# Antibody Fv variants against a family 25 carbohydrate-binding module

A phenylalanine on a surface loop, ringed by antibody side chains, marks the site addressed here on a carbohydrate binding module family 25 domain-containing protein from Bacillota. All structures and outcomes below are computed, and none comes from measurement.

Target sequence: MIPKSRYGEGVGRLKVMHDADYPGGVSVDPTPITAGQKTYILYNGLLAKSGAHEVYLHMGYGDAGKWHGVKEVRMEHTGWGFAKEFEAPFDNNLNFCFRDNANNWDNNNGYNWTFQIHNGKM

Starting Fv: VH: EVQLVQSGAEVKKPGSSVKVSCKASGYTNTFFELSWVRQAPGQGLEWMGVIYTYIGNTNYAQKFQGRVTITADESTSTAYMELSSLRSEDTAVYYCAREDMDAGFYFQYWGQGTLVTVSS VL: NFMLTQPHSVSESPGKTVTISCTRSSGKLNDLGLQWYQQRPGSAPTTVIYEGKKRPSGVPDRFSGSIDSSSNSASLTISGLKTEDEADYYCQSLDSSTYLTVFGGGTKLTVL

Antibody residues are labelled VH or VL, and all others belong to the target. Numbering is sequential along each chain and follows no antibody scheme. Each candidate is made from the working design, the best so far, and compared with it.

## 1. VH Asn57Asp

Against the target, this variant is predicted to suffer a large loss in affinity. In CDR-H2, VH Asn57 lies against Lys66 and hydrogen-bonds to the Trp67 backbone. Aspartate has a similar shape but no side-chain hydrogen-bond donor, which may matter here, although the variant cannot be placed reliably. The starting Fv remains the working design.

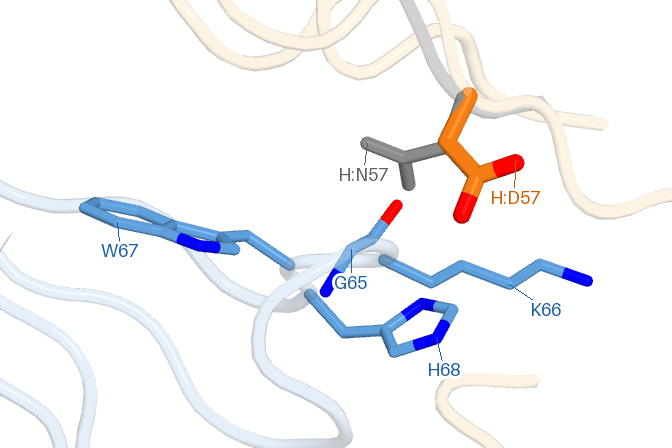
VH Asn57Asp overlaid on the earlier pose near Lys66 and Trp67, with the old side chain gray, the new one orange and target residues blue. In every panel, a dashed line is a polar contact in that particular model; the text follows the consensus of the predictions, so the two can differ.

## 2. VH Ile55Ser and Met101Tyr

The computed verdict on this pair is greatly reduced binding. VH Ile55 rests on Gly65 and Trp67, while VH Met101 packs against Glu72 and pairs with its backbone. Serine offers less nonpolar surface and tyrosine adds rigid bulk, but without a dependable pose neither can be singled out. Both are dropped.

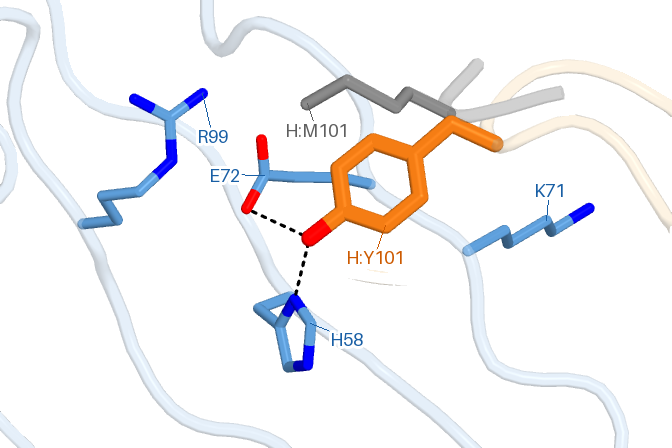
VH Met101Tyr with target His58, Lys71, Glu72 and Arg99.

## 3. VH Tyr54Trp and Ala103Val, VL Asp31Arg

This variant is expected to bind far more strongly than the working design. VH Tyr54 contacts Trp67, Cys97 and Asn112 and hydrogen-bonds to Asn107 and Asn112, whereas the tryptophan settles against His58 and Trp105. VH Ala103 only grazes Lys71, but valine reaches Phe86. VL Asp31 has no stable partner, and arginine forms a salt bridge with Glu87.

The pose also shifts: the backbones of VH Asp100 and Asp102 bond to Lys71, and VH Phe31 meets Glu72, while VH Met101 leaves Glu72 and VH Ile55 leaves Trp67. New packing and better charge matching may both contribute. All three substitutions are carried forward.

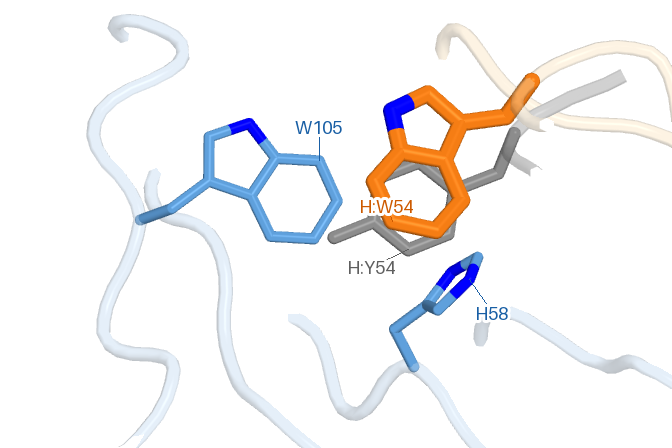
VH Tyr54Trp with target His58 and Trp105.

## 4. VH Phe31Leu, Tyr52Asn and Trp54Glu

This variant shows poorer predicted binding. VH Phe31 sits among His58, Glu72, Arg99 and Trp105, and leucine holds none of them. VH Tyr52 covers Gly69 and Val70 and bonds to the Gly69 backbone, while asparagine merely brushes Trp67 and Val70. VH Glu54 keeps His58 but loses Trp105. Removing three rings at once probably costs too much packing, and the candidate is set aside.

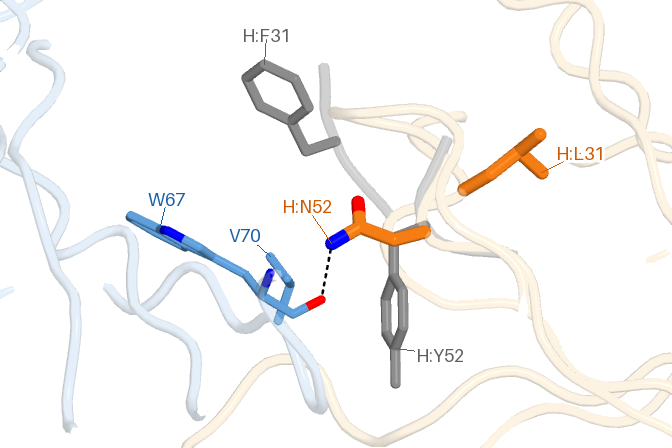
VH Phe31Leu and Tyr52Asn with target Trp67 and Val70.

## 5. VH Asn57Tyr

In the model, this substitution seems to hurt binding. The hydrogen bond from VH Asn57 to the Trp67 backbone disappears, and tyrosine finds no lasting partner. VH Phe31, Tyr52 and Trp54 also lose contacts, suggesting that the larger side chain disturbs how these loops sit. Asparagine stays.

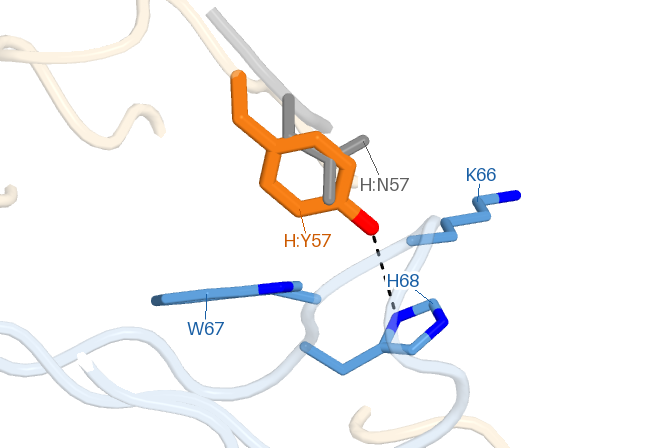
VH Asn57Tyr with target Lys66, Trp67 and His68.

## 6. VH Asn29Glu, Trp54Thr and Gly104Asp

These substitutions are predicted to leave the Fv much less able to bind. VH Asn29 touches Tyr56 and bonds to the Glu72 backbone, and glutamate does neither. VH Thr54 retains His58 but not Trp105.

VH Gly104 bonds to Lys71 through its backbone, whereas aspartate forms a salt bridge with that lysine and a hydrogen bond with Tyr61. Meanwhile VH Glu99 and Phe105 lose Lys71, and VH Val103 loses Phe86, so the new bonds may simply displace existing ones. None of the three is kept.

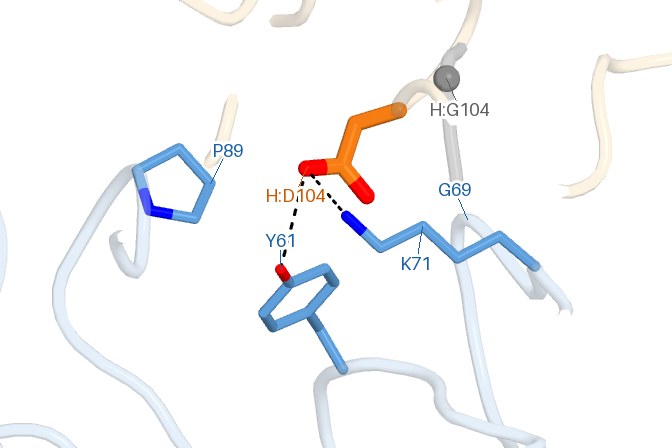
VH Gly104Asp with target Tyr61, Gly69, Lys71 and Pro89.

## 7. VH Glu33Leu, VL Ser96Phe

Modelled against the target, this pair gives a large loss in affinity. VH Glu33 is at the edge of contact with Val70 and Lys71, and leucine packs against Val70. VL Ser96 touches Phe90, and phenylalanine adds Pro89. These contacts do not explain the loss. The working design stands.

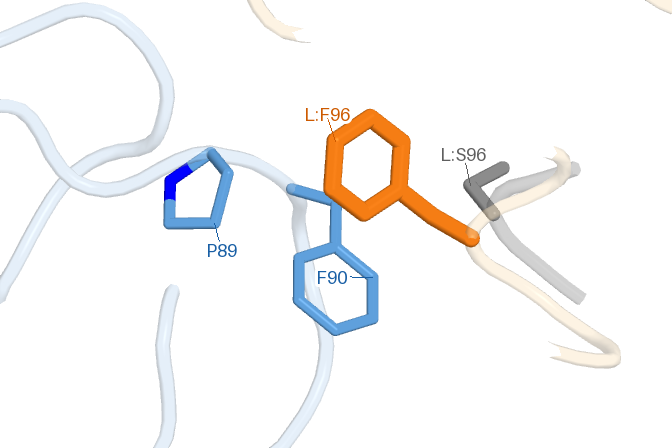
VL Ser96Phe with target Pro89 and Phe90.

## 8. VH Asn29Phe

The predicted verdict is sharply reduced binding. Phenylalanine cannot reproduce the side-chain hydrogen bond from VH Asn29 to the Glu72 backbone, and it may be too large beside Tyr56. That is an inference, since no trustworthy pose emerges. Asparagine is retained.

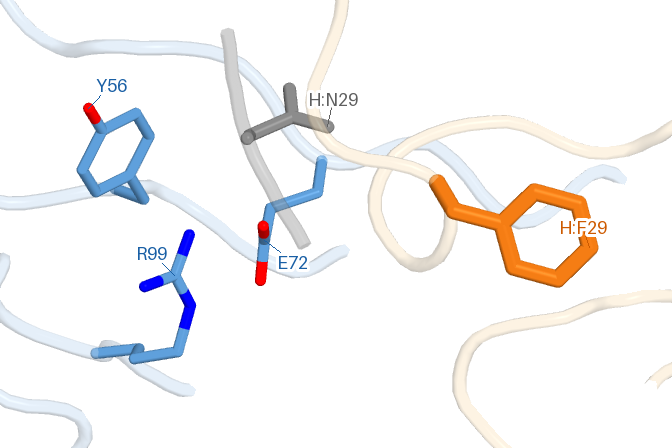
VH Asn29Phe overlaid on the earlier pose near target Tyr56, Glu72 and Arg99.

## 9. VH Thr30Glu, Phe31His and Tyr52Leu

This variant is expected to bind far more weakly than the working design. VH Thr30 skims Arg99 and Asn103, while glutamate makes no steady contact. VH His31 bonds to Glu72 and touches Arg99 but lacks the phenylalanine's packing with His58 and Trp105. VH Leu52 keeps Val70 and loses Gly69. VH Trp54 also parts from Trp105, so poorer coverage of this aromatic patch is a plausible cause. The candidate is dropped.

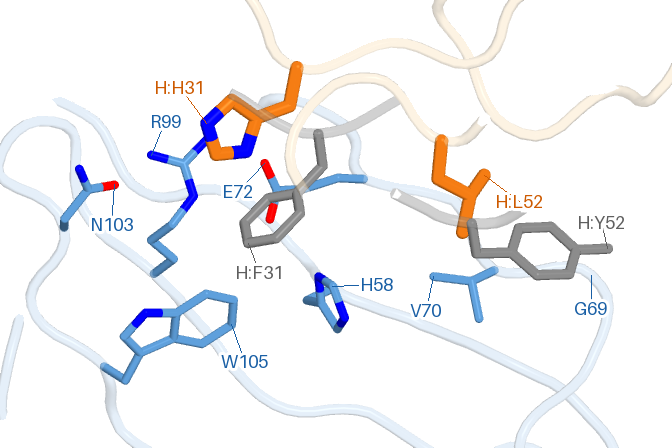
VH Phe31His and Tyr52Leu with target His58, Val70, Glu72, Arg99 and Trp105.

## 10. VH Phe31Tyr, VL Leu94Ala and Tyr99Pro

This variant shows much poorer computed binding. In CDR-L3, VL Leu94 leans on Phe90, and VL Tyr99 lies against Tyr61, His68 and Phe90 while bonding to Asn92. Alanine and proline would remove much of that surface, and VH Tyr31 adds a hydroxyl to a well-surrounded ring. The new pose is too uncertain to interpret, and nothing is carried forward.

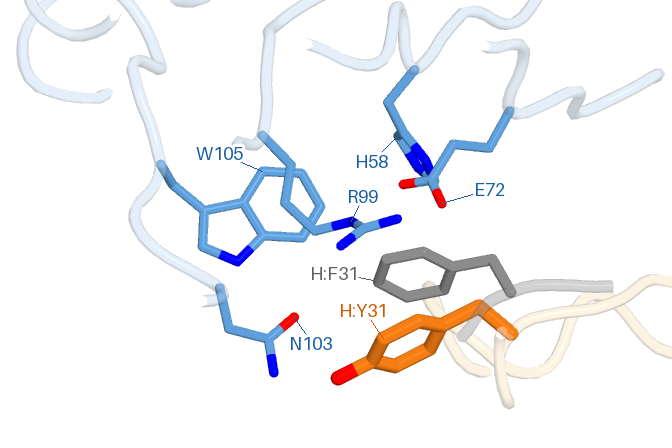
VH Phe31Tyr overlaid on the earlier pose near target His58, Glu72, Arg99 and Trp105.

## 11. VL Tyr99Lys

By prediction, this substitution seems to hurt binding severely. No reliable pose is found for it. A flexible, charged lysine is presumably a poor replacement for a ring that fits among Tyr61, His68 and Phe90 and reaches Asn92 with a hydrogen bond. Tyrosine stays.

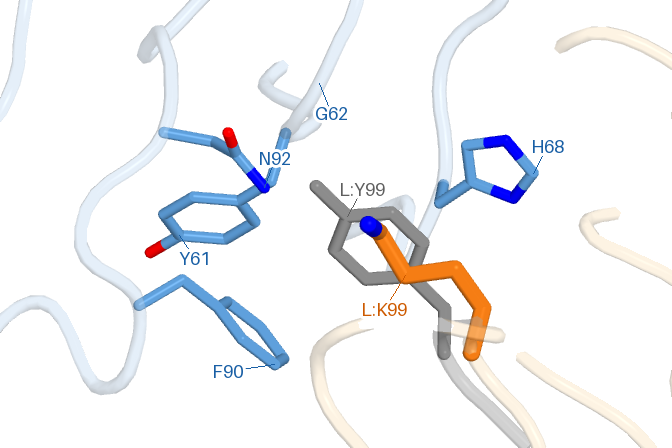
VL Tyr99Lys overlaid on the earlier pose near target Tyr61, His68, Phe90 and Asn92.

## 12. VL Gly33Leu

This substitution is predicted to leave the Fv better able to bind. VL Gly33, in CDR-L1, has no persistent contact, whereas leucine lies against Pro89 and Phe90. Covering more of this nonpolar loop, with no contact lost elsewhere, probably accounts for the gain. The leucine joins the working design.

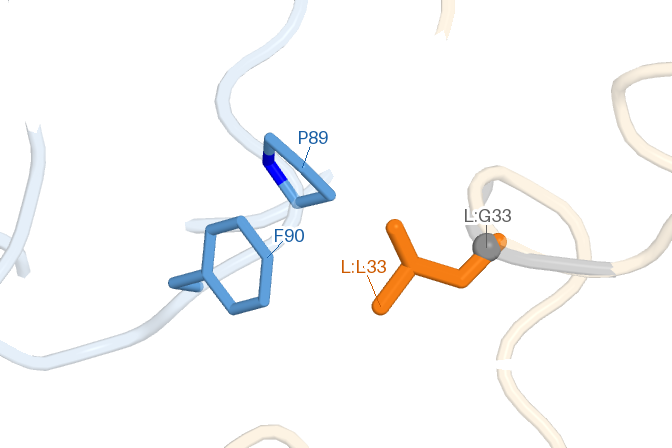
VL Gly33Leu with target Pro89 and Phe90.

## 13. VH Ile55Tyr and Gly104Asp, VL Ser96Leu

Against the target, this variant has a large computed loss in affinity. VH Tyr55 and VL Leu96 keep their predecessors' partners, Trp67 and Phe90 respectively. VH Asp104 again engages Tyr61 and Lys71, and VH Glu99 again loses its salt bridge to Lys71, this time along with the backbone bond from VH Asp100. The repeat suggests competition for the lysine, though VH Gly104Asp is never tested alone. All three are discarded.

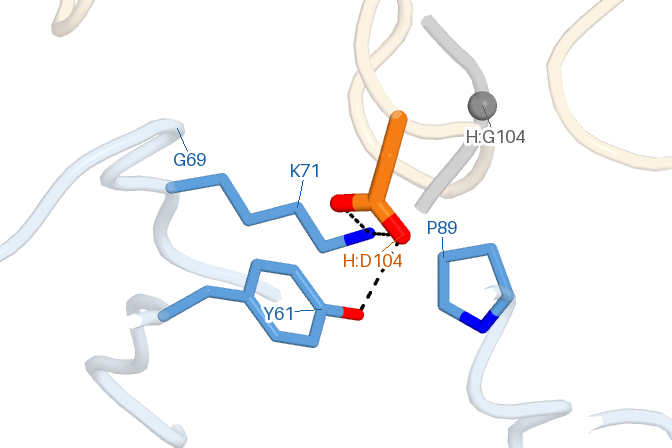
VH Gly104Asp beside target Tyr61 and Lys71.

## 14. VH Tyr52Asp, VL Ser96Lys

The modelled verdict on this pair is improved binding. VL Lys96 keeps the serine's contact with Phe90 and adds a salt bridge to Asp91. VH Asp52 retains only Val70 from the tyrosine's hold on His68, Gly69 and Val70, but VH Glu33 now bonds to the Gly69 backbone and VH Asn29 to that of Glu72.

These gains apparently outweigh losses that include the contacts of VH Trp54 with Trp105 and VH Asn57 with Trp67. Both substitutions are carried forward, with their separate shares unknown.

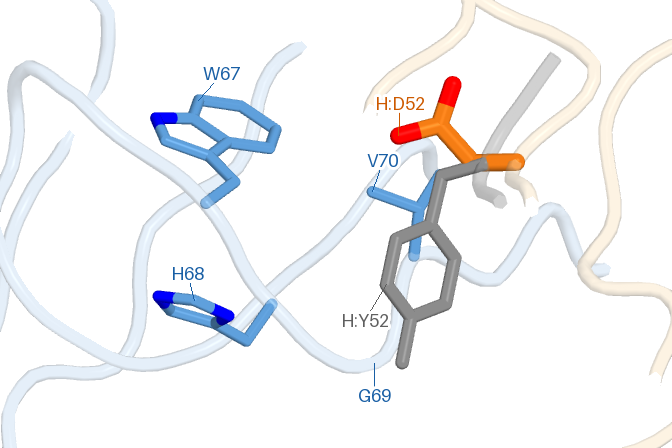
VH Tyr52Asp with target Trp67, His68, Gly69 and Val70.

## 15. VL Tyr99Ala

This variant is expected to bind more weakly than the working design. Alanine still touches His68 but gives up Tyr61, Phe90 and the bond to Asn92. Added backbone bonds from CDR-H3 to Lys71 do not appear to compensate. As with lysine here, the missing tyrosine ring is the likely cost, and the substitution is dropped.

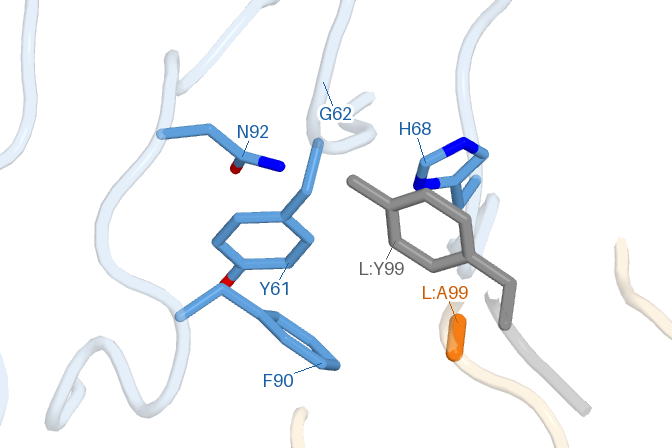
VL Tyr99Ala with target Tyr61, His68, Phe90 and Asn92.

## The best design and what the predictions favor

Candidate 14 ranks best overall, with a confidently modelled interface and far better predicted binding than the start. It carries VH Tyr52Asp, Tyr54Trp and Ala103Val, together with VL Asp31Arg, Gly33Leu and Ser96Lys.

Final Fv: VH: EVQLVQSGAEVKKPGSSVKVSCKASGYTNTFFELSWVRQAPGQGLEWMGVIDTWIGNTNYAQKFQGRVTITADESTSTAYMELSSLRSEDTAVYYCAREDMDVGFYFQYWGQGTLVTVSS VL: NFMLTQPHSVSESPGKTVTISCTRSSGKLNRLLLQWYQQRPGSAPTTVIYEGKKRPSGVPDRFSGSIDSSSNSASLTISGLKTEDEADYYCQSLDKSTYLTVFGGGTKLTVL

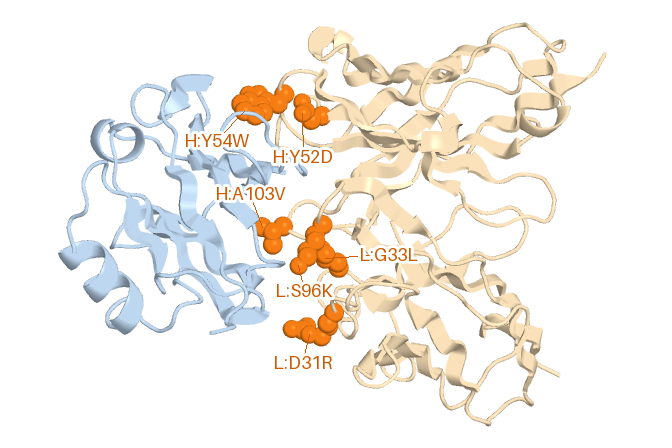
The final complex, with the target pale blue, the binder pale orange and side chains that differ from the start as orange spheres.

The predictions favor aromatic and aliphatic cover over three patches. Around Phe90, single substitutions support tyrosine at VL 99 and leucine at VL 33, with VH Phe105 packing alongside. Around His58, the better designs have phenylalanine at VH 31 and tryptophan at VH 54, and over Met59 and Phe86 they have valine at VH 103. Those three preferences rest on combined substitutions.

Opposite charges complete the modelled fit: VL Arg31 and Lys54 meet Glu87, VL Lys96 meets Asp91, VH Glu99 meets Lys71, and VH Asp102 meets Lys84. Polar side chains at VH 29 and 33 bond to the target backbone at Gly69, Val70 and Glu72, while VH 52 need not be aromatic.

The predictions disfavor removing the VL 99 tyrosine, placing large rings at VH 29 or 57, and putting aspartate at VH 57. Less certainly, they favor keeping glycine at VH 104, where an added acid appears to disrupt the existing hold on Lys71.